# A helical minibinder against restriction endonuclease subunit S

The target is restriction endonuclease subunit S from Corynebacterium diphtheriae, or possibly one domain of it. Its site is a long, mostly helical surface, rich in nonpolar side chains, against which an 83-residue binder lays two helices.

Target sequence: MLSDTQDHVTEEGISGSTANLYIGPAIALVVRSGILRRTLPTTIVDGSFTANQDMKILHNISEDFDVRFIHHLVRSEEARIRSTCAKSGTTVESIDFQKLLEFKLRFPLITEQKEIVRLVDSKLESLNQAETLVQKSLTTLNALRDSLVSAALSGRLT

Starting binder: SLNEVEKLLKKIEKKAKFIKAIAKSIKKLIKIVFILAKIVYRLASELPEDPSDEEINKIKKLLNIIEKIVDIIGKKVELVKSN

Predicted complex (target, then binder):
Amino acid sequence: MLSDTQDHVTEEGISGSTANLYIGPAIALVVRSGILRRTLPTTIVDGSFTANQDMKILHNISEDFDVRFIHHLVRSEEARIRSTCAKSGTTVESIDFQKLLEFKLRFPLITEQKEIVRLVDSKLESLNQAETLVQKSLTTLNALRDSLVSAALSGRLT
Amino acid sequence: SLNEVEKLLKKIEKKAKFIKAIAKSIKKLIKIVFILAKIVYRLASELPEDPSDEEINKIKKLLNIIEKIVDIIGKKVELVKSN
């Protein structure tokens, strides 16, 4: 028998309405786009927001689930979600909302979810900072080069 | 003088090439870390309520590899700062 404590978030937490105001934390998924051939775009949204008709919103997340854990698990399962929940016969790739509502994910206990998030997310966040720093250094060097060329052409280096 | 400008431009170009090579390396390593992180989250989701030492150690090995790669990225960032 499978564990009775490893429930997915309920279907009540997934909305199809584009007119609704949502209050975070929530997870937004792109469910209609050509990009669905290769990926399932997902993001965490906090605060007040609205969604367009190409998105579905997972909201009203139970305290038994960590929103960061859900986000990462959905991203790791994105290929299975796309293949299982694909809508057939459409011109643009899309996700069948009813199949998405029935899609099941397994979760460890909330304490284990939080421990994995703690161990992994801080390391992932530092990687964004590293990439930003290196790109800023390149931008600064390019700006300096452009300034020197401009000054030389204007005769300002006397 | 134009001679001094040319020397500075050559130094800037050399530094930019060095930093660009490091940026490409860091980008590849970050992609690997994200892949490993996805595997960690999937394995964690499949843990039973009383996981075995083998199941836990599998996740711990992946976390150690992630930490080692993050350390390598940090060292590469220090090379950018020092040049």

Every structure and outcome here is computed, with no assay behind it. Each candidate is built from and compared with the reference, the best design so far. Replacements are always in the binder.

## Contacts along both helices

Candidate 1 combines Arg42Trp and Glu49Asp. Arg42, in the first helix, forms a salt bridge with target Glu77 and a hydrogen bond to the Ser76 backbone; loop residue Glu49 has no steady partner. Is predicted binding stronger or weaker?

Result: Neither; it is about equal, and the starting design remains the reference. Trp42 hydrogen-bonds to target Glu77, perhaps offsetting the lost bridge. Asp49 grazes target Leu109, and binder Val80 gains contact with target Val134.

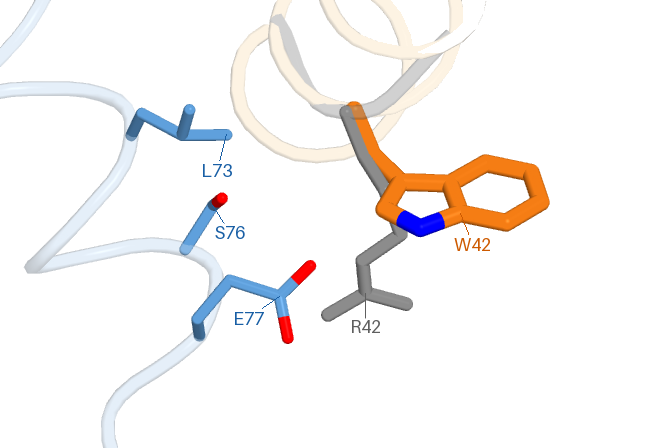
Arg42Trp, with the old side chain gray, the new one orange, and target Leu73, Ser76 and Glu77 blue. Throughout, dashed lines are the polar contacts of just the one model drawn; the text goes by what most predictions agree on, which may be fewer bonds.

Candidate 2 makes Ile73Leu, where the second helix rests on target Leu127. Would this hurt binding?

Result: No, the prediction shows no real effect. Leu73 keeps that contact, as suits a similarly sized nonpolar side chain, though binder Glu67 stops packing against target Lys123.

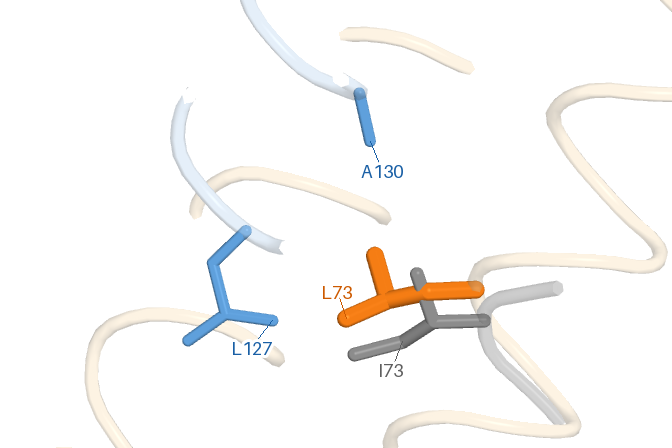
Ile73Leu beside target Leu127 and Ala130.

Candidate 3 pairs Phe34Leu and Ala44Leu in the first helix. Phe34 lies against target Leu124, and Ala44 against target Phe69 and Ile116. Does the pair reduce binding?

Result: Yes, predicted binding falls sharply, and no reliable bound arrangement emerges. Leucine may be too bulky for alanine's space, but this candidate cannot separate the two replacements.

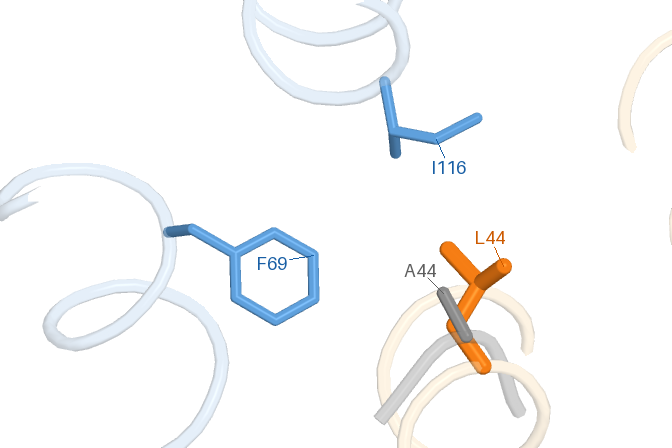
Ala44Leu with target Phe69 and Ile116.

Candidate 4 makes Leu8Tyr early in the first helix, at a contact with target Leu148. Can it out-bind the reference?

Result: No, a tie is predicted. Tyr8 still meets target Leu148, suggesting room for a ring, and binder Val80 picks up target Val134.

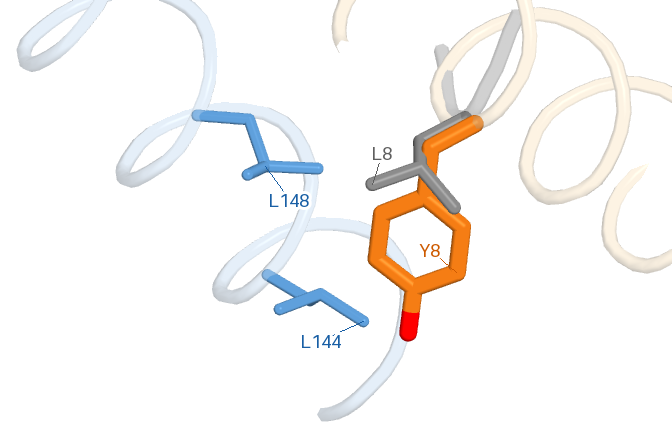
Leu8Tyr near target Leu144 and Leu148.

## The first helix and the patch around target Phe69

Candidate 5 carries Tyr41His. Tyr41 nestles among target Phe69, His72, Ile116, Val117 and Val120. Does this candidate bind more tightly than the reference?

Result: No; predicted binding is far weaker, and the binder cannot be placed with confidence. Histidine's smaller, more polar ring probably suits this largely hydrophobic pocket poorly.

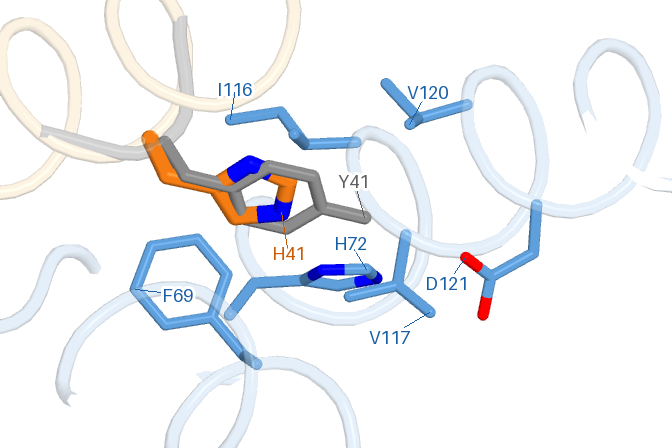
Tyr41His among target Phe69, His72, Ile116, Val117, Val120 and Asp121.

Candidate 6 joins Ile12Val with Ala44Asn. Ile12 contacts target Leu141, Leu144 and Arg145, while Ala44 faces target Phe69 and Ile116. Which word fits its predicted binding, stronger or weaker?

Result: Weaker, by a wide margin, with no dependable structure to inspect. Valine may leave a gap, asparagine may crowd a nonpolar patch with its polar amide, or both.

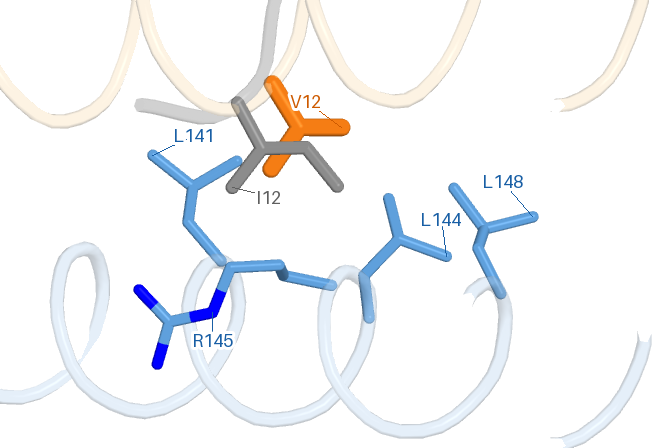
Ile12Val with target Leu141, Leu144, Arg145 and Leu148.

Candidate 7 combines Phe34Leu and Lys38Leu, at contacts with target Leu124 and Ser76 respectively. Would these hurt how the binder sticks?

Result: No, little change is expected. Leu34 only brushes target Leu124, Leu38 lies against target Arg75 and Ser76, and binder Glu67 loses its packing with target Lys123. Tolerance of Phe34Leu here points toward Ala44Leu as the trouble in candidate 3, although Leu38 could be compensating.

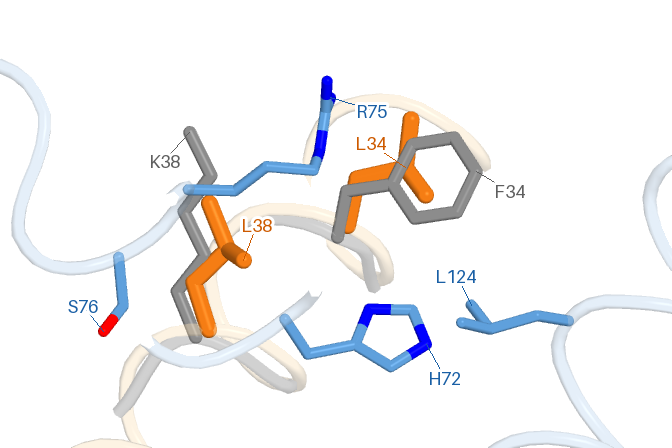
Lys38Leu and Phe34Leu near target His72, Arg75, Ser76 and Leu124.

Candidate 8, Tyr41Phe, removes the hydroxyl from the ring lodged among target Phe69, His72, Ile116, Val117 and Val120. Does it reduce binding?

Result: No, it increases predicted binding, and this candidate becomes the reference. Phe41 keeps the same partners, although binder Val40 and Ala44 lose their packing against target Ile116. Together with the histidine result, this suggests that the pocket prefers a fully nonpolar ring: burying a polar group costs it favorable interactions with water.

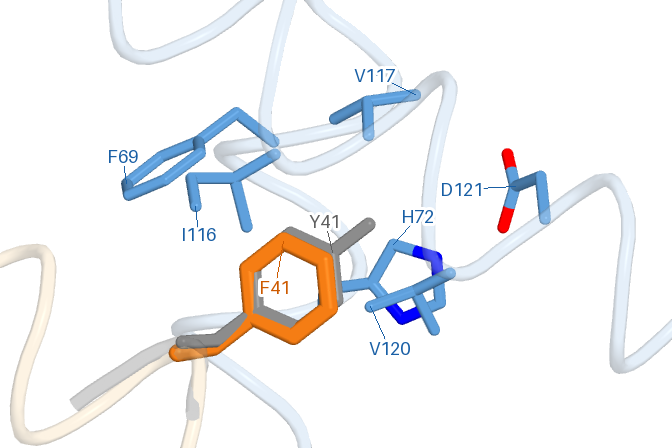
Tyr41Phe among target Phe69, His72, Ile116, Val117, Val120 and Asp121.

## The rim and the connecting loop

Candidate 9 makes Leu63Ala in the second helix, where Leu63 now skims target Leu119 and Val120. Can it out-bind the Phe41 reference?

Result: No, they tie in the prediction. Ala63 has no steady contact, while binder Ala44 regains target Ile116. The leucine apparently contributes little.

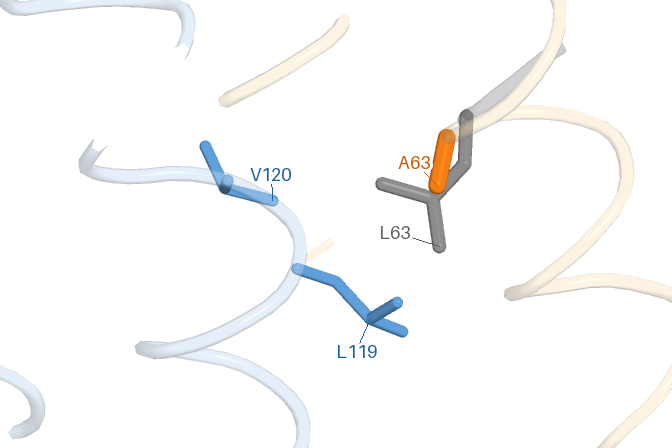
Leu63Ala opposite target Leu119 and Val120.

Candidate 10 carries Val5Leu near the binder's amino terminus, where Val5 lightly touches target Leu148 and Ala152. Does it bind more tightly?

Result: No, modelled binding is essentially unchanged. Leu5 touches the same residues just as lightly, so its extra carbon seems to add no useful packing.

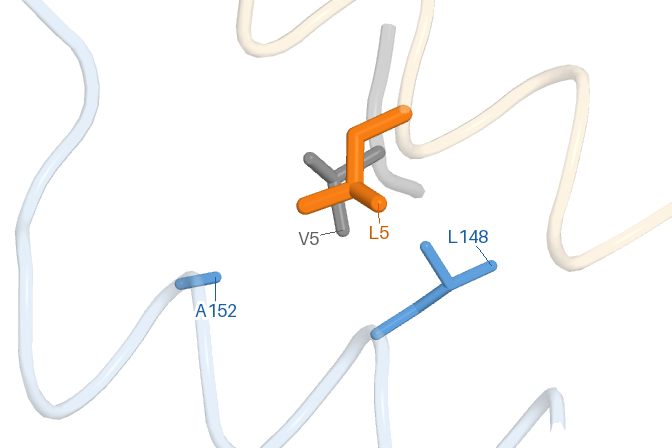
Val5Leu beside target Leu148 and Ala152.

Candidate 11 makes Glu49Asp alone. In this reference, Glu49 reaches from the loop to target Met1. Is predicted binding stronger or weaker?

Result: Neither; it is about the same. Asp49 keeps the negative charge and merely grazes target Gln6 and Leu109, suggesting that these loop contacts matter little.

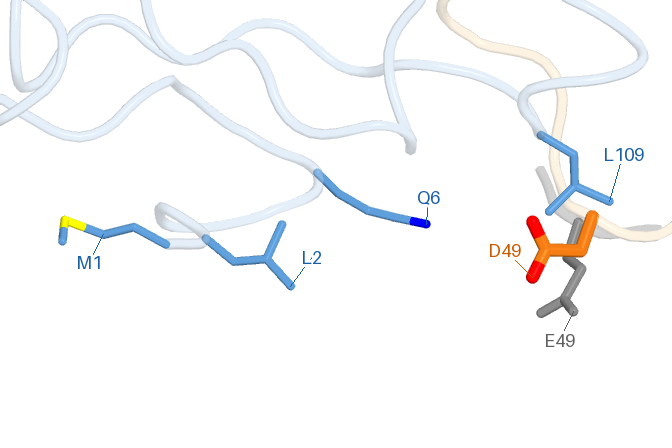
Glu49Asp with target Met1, Leu2, Gln6 and Leu109.

## Opposite target Val134 to Leu141

Candidate 12, Ile26Val, shortens a first-helix residue that just reaches target Val134. Would that hurt binding?

Result: No, no real effect is predicted. Val26 lacks a steady partner, but binder Val80 now meets target Val134. The original contact is probably dispensable.

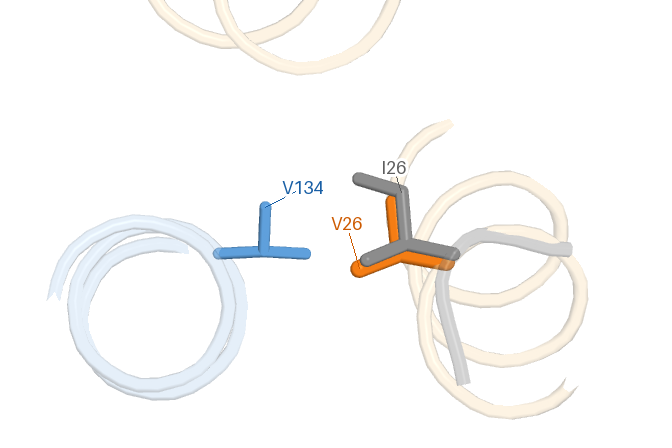
Ile26Val near target Val134.

Candidate 13 combines Ala16Thr and Ile19Thr in the first helix. Ala16 brushes target Leu138 and Leu141, and Ile19 rests against target Leu138. Does the pair reduce binding?

Result: No, it greatly increases predicted binding, and both threonines join Phe41 in the reference. Each keeps its predecessor's contacts, so the contacts do not explain the gain. Threonine's methyl and hydroxyl groups might suit a partly exposed edge, but neither replacement can be credited alone.

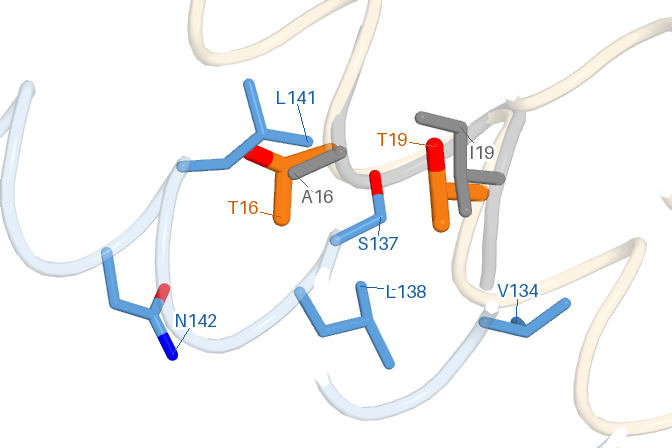
Ile19Thr and Ala16Thr along target Val134, Ser137, Leu138, Leu141 and Asn142.

## Polar contacts and their nonpolar neighbors

Candidate 14 makes Ser45Arg late in the first helix, where serine sits against target Phe69 and Leu73. Can it out-bind the reference?

Result: No, it is predicted to fall far short. The binder shifts, Arg45 finds no steady partner, and binder Lys38 loses its backbone hydrogen bond with target Ser76. A long, charged side chain probably cannot fit against this nonpolar patch.

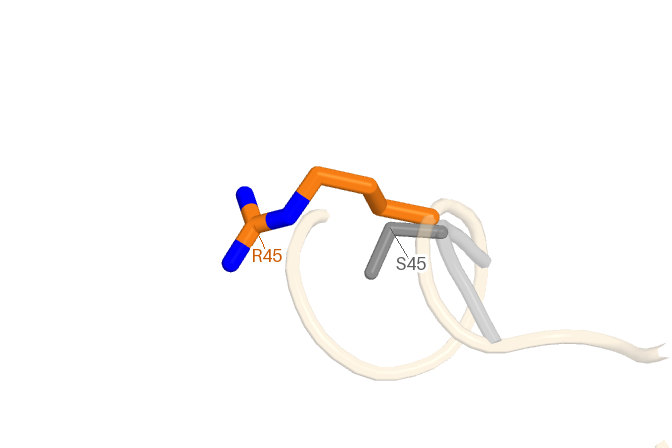
Ser45Arg, with the old binder laid onto the new pose and no target residue near enough to draw.

Candidate 15 carries Glu67His in the second helix. In this reference, Glu67 both lies against target Lys123 and forms a salt bridge with it. Does the candidate bind more tightly?

Result: No; computed binding is far weaker, and the binder's placement is uncertain. Histidine is mostly neutral, so losing the charge pairing is a plausible cause.

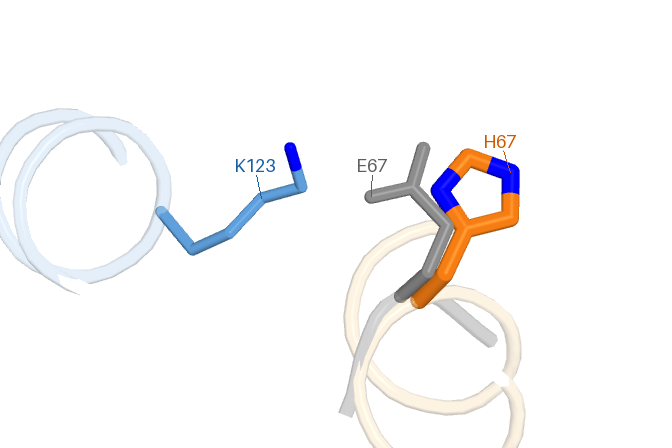
Glu67His beside target Lys123, with the candidate laid onto the reference's pose.

Candidate 16 pairs Arg42Asn with Ile59Met. Arg42 bridges to target Glu77 and hydrogen-bonds to both the backbone and side chain of target Ser76; Ile59, in the second helix, grazes target Ile116. Is predicted binding stronger or weaker?

Result: Much weaker, with no trustworthy complex. Asparagine may be too short to reach target Glu77, which both arginine and the tryptophan of candidate 1 engage, but Met59 could also be responsible.

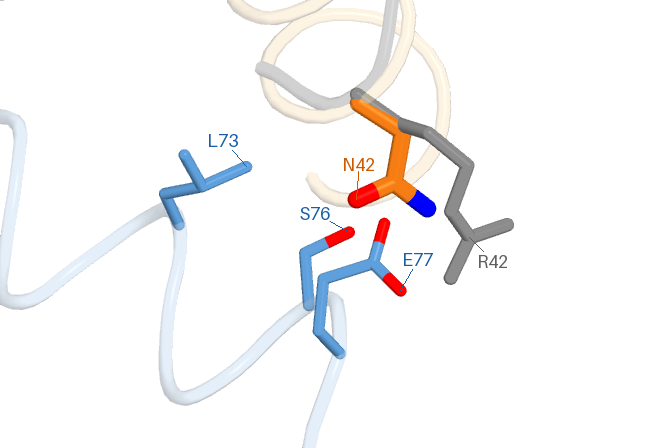
Arg42Asn with target Leu73, Ser76 and Glu77, the candidate overlaid on the reference's pose.

Candidate 17 combines Lys20Ile and Ala44Gln in the first helix. Lys20 lies along target Leu138, and Ala44 against target Phe69. Would these hurt binding?

Result: Yes, they are predicted to hurt badly. The binder docks differently, with Ile20 skimming target Ala130 and Gln44 hydrogen-bonding to the backbone of target Ala151. Crowding at binder position 44 would agree with candidates 3 and 6, though a second replacement again clouds the cause.

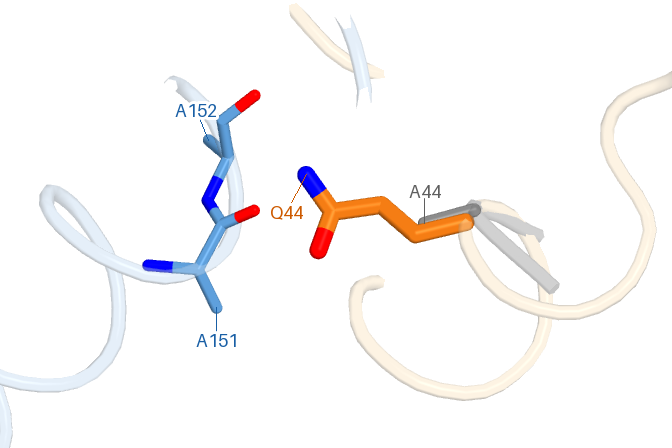
Ala44Gln near target Ala151 and Ala152, with the old binder laid onto the new pose.

Candidate 18 makes Val77Phe late in the second helix, where valine meets target Ala130 and Leu133. Does it reduce binding?

Result: Yes, predicted binding drops. Phe77 contacts target Leu133 and Val134, while binder Ile66 loses target Lys123 and binder Lys81 loses target Leu133. The larger ring may wedge this helix away from the surface.

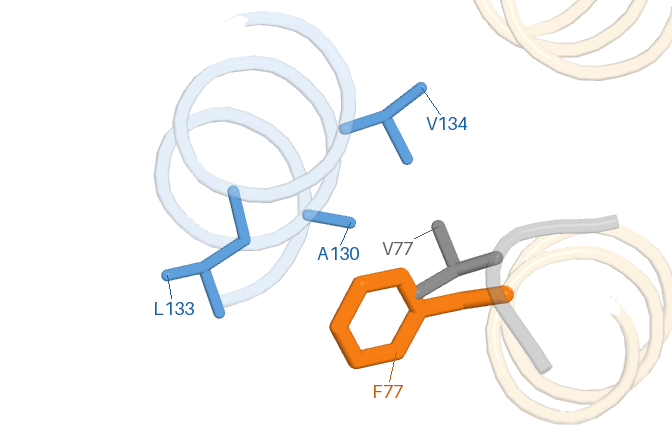
Val77Phe against target Ala130, Leu133 and Val134.

## The whole interface

The best design is candidate 13, carrying Ala16Thr, Ile19Thr and Tyr41Phe. It is predicted to bind far better than the starting design, with a confidently modelled interface.

Its sequence: SLNEVEKLLKKIEKKTKFTKAIAKSIKKLIKIVFILAKIVFRLASELPEDPSDEEINKIKKLLNIIEKIVDIIGKKVELVKSN

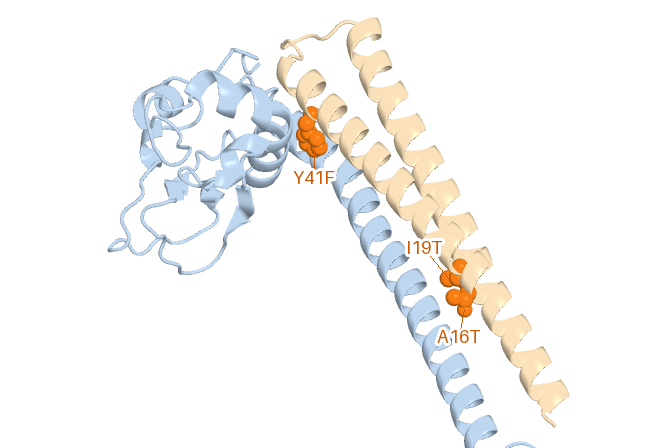
The whole complex, with the target pale blue, the binder pale orange and side chains that differ from the start as orange spheres.

The predictions favor a long nonpolar binder face. Leu8, Leu9 and Ile12 cover the target from Leu141 to Val149, while Ile30, Val33, Val70 and Ile73 gather around target Leu127. At binder position 41, in the pocket beside target Phe69, phenylalanine is preferred to tyrosine, and histidine fares far worse. Threonines at binder positions 16 and 19 are favored as a pair.

The predictions also favor keeping partners for the target's charges: glutamate at binder position 67 for target Lys123, and a long hydrogen-bond donor at position 42 for target Glu77. Binder positions 5, 26, 49 and 63 tolerate the replacements tried, without benefit. Added bulk is best avoided at binder Ser45 and Val77, and probably at Ala44, where compact side chains appear to let the helices lie close to the target.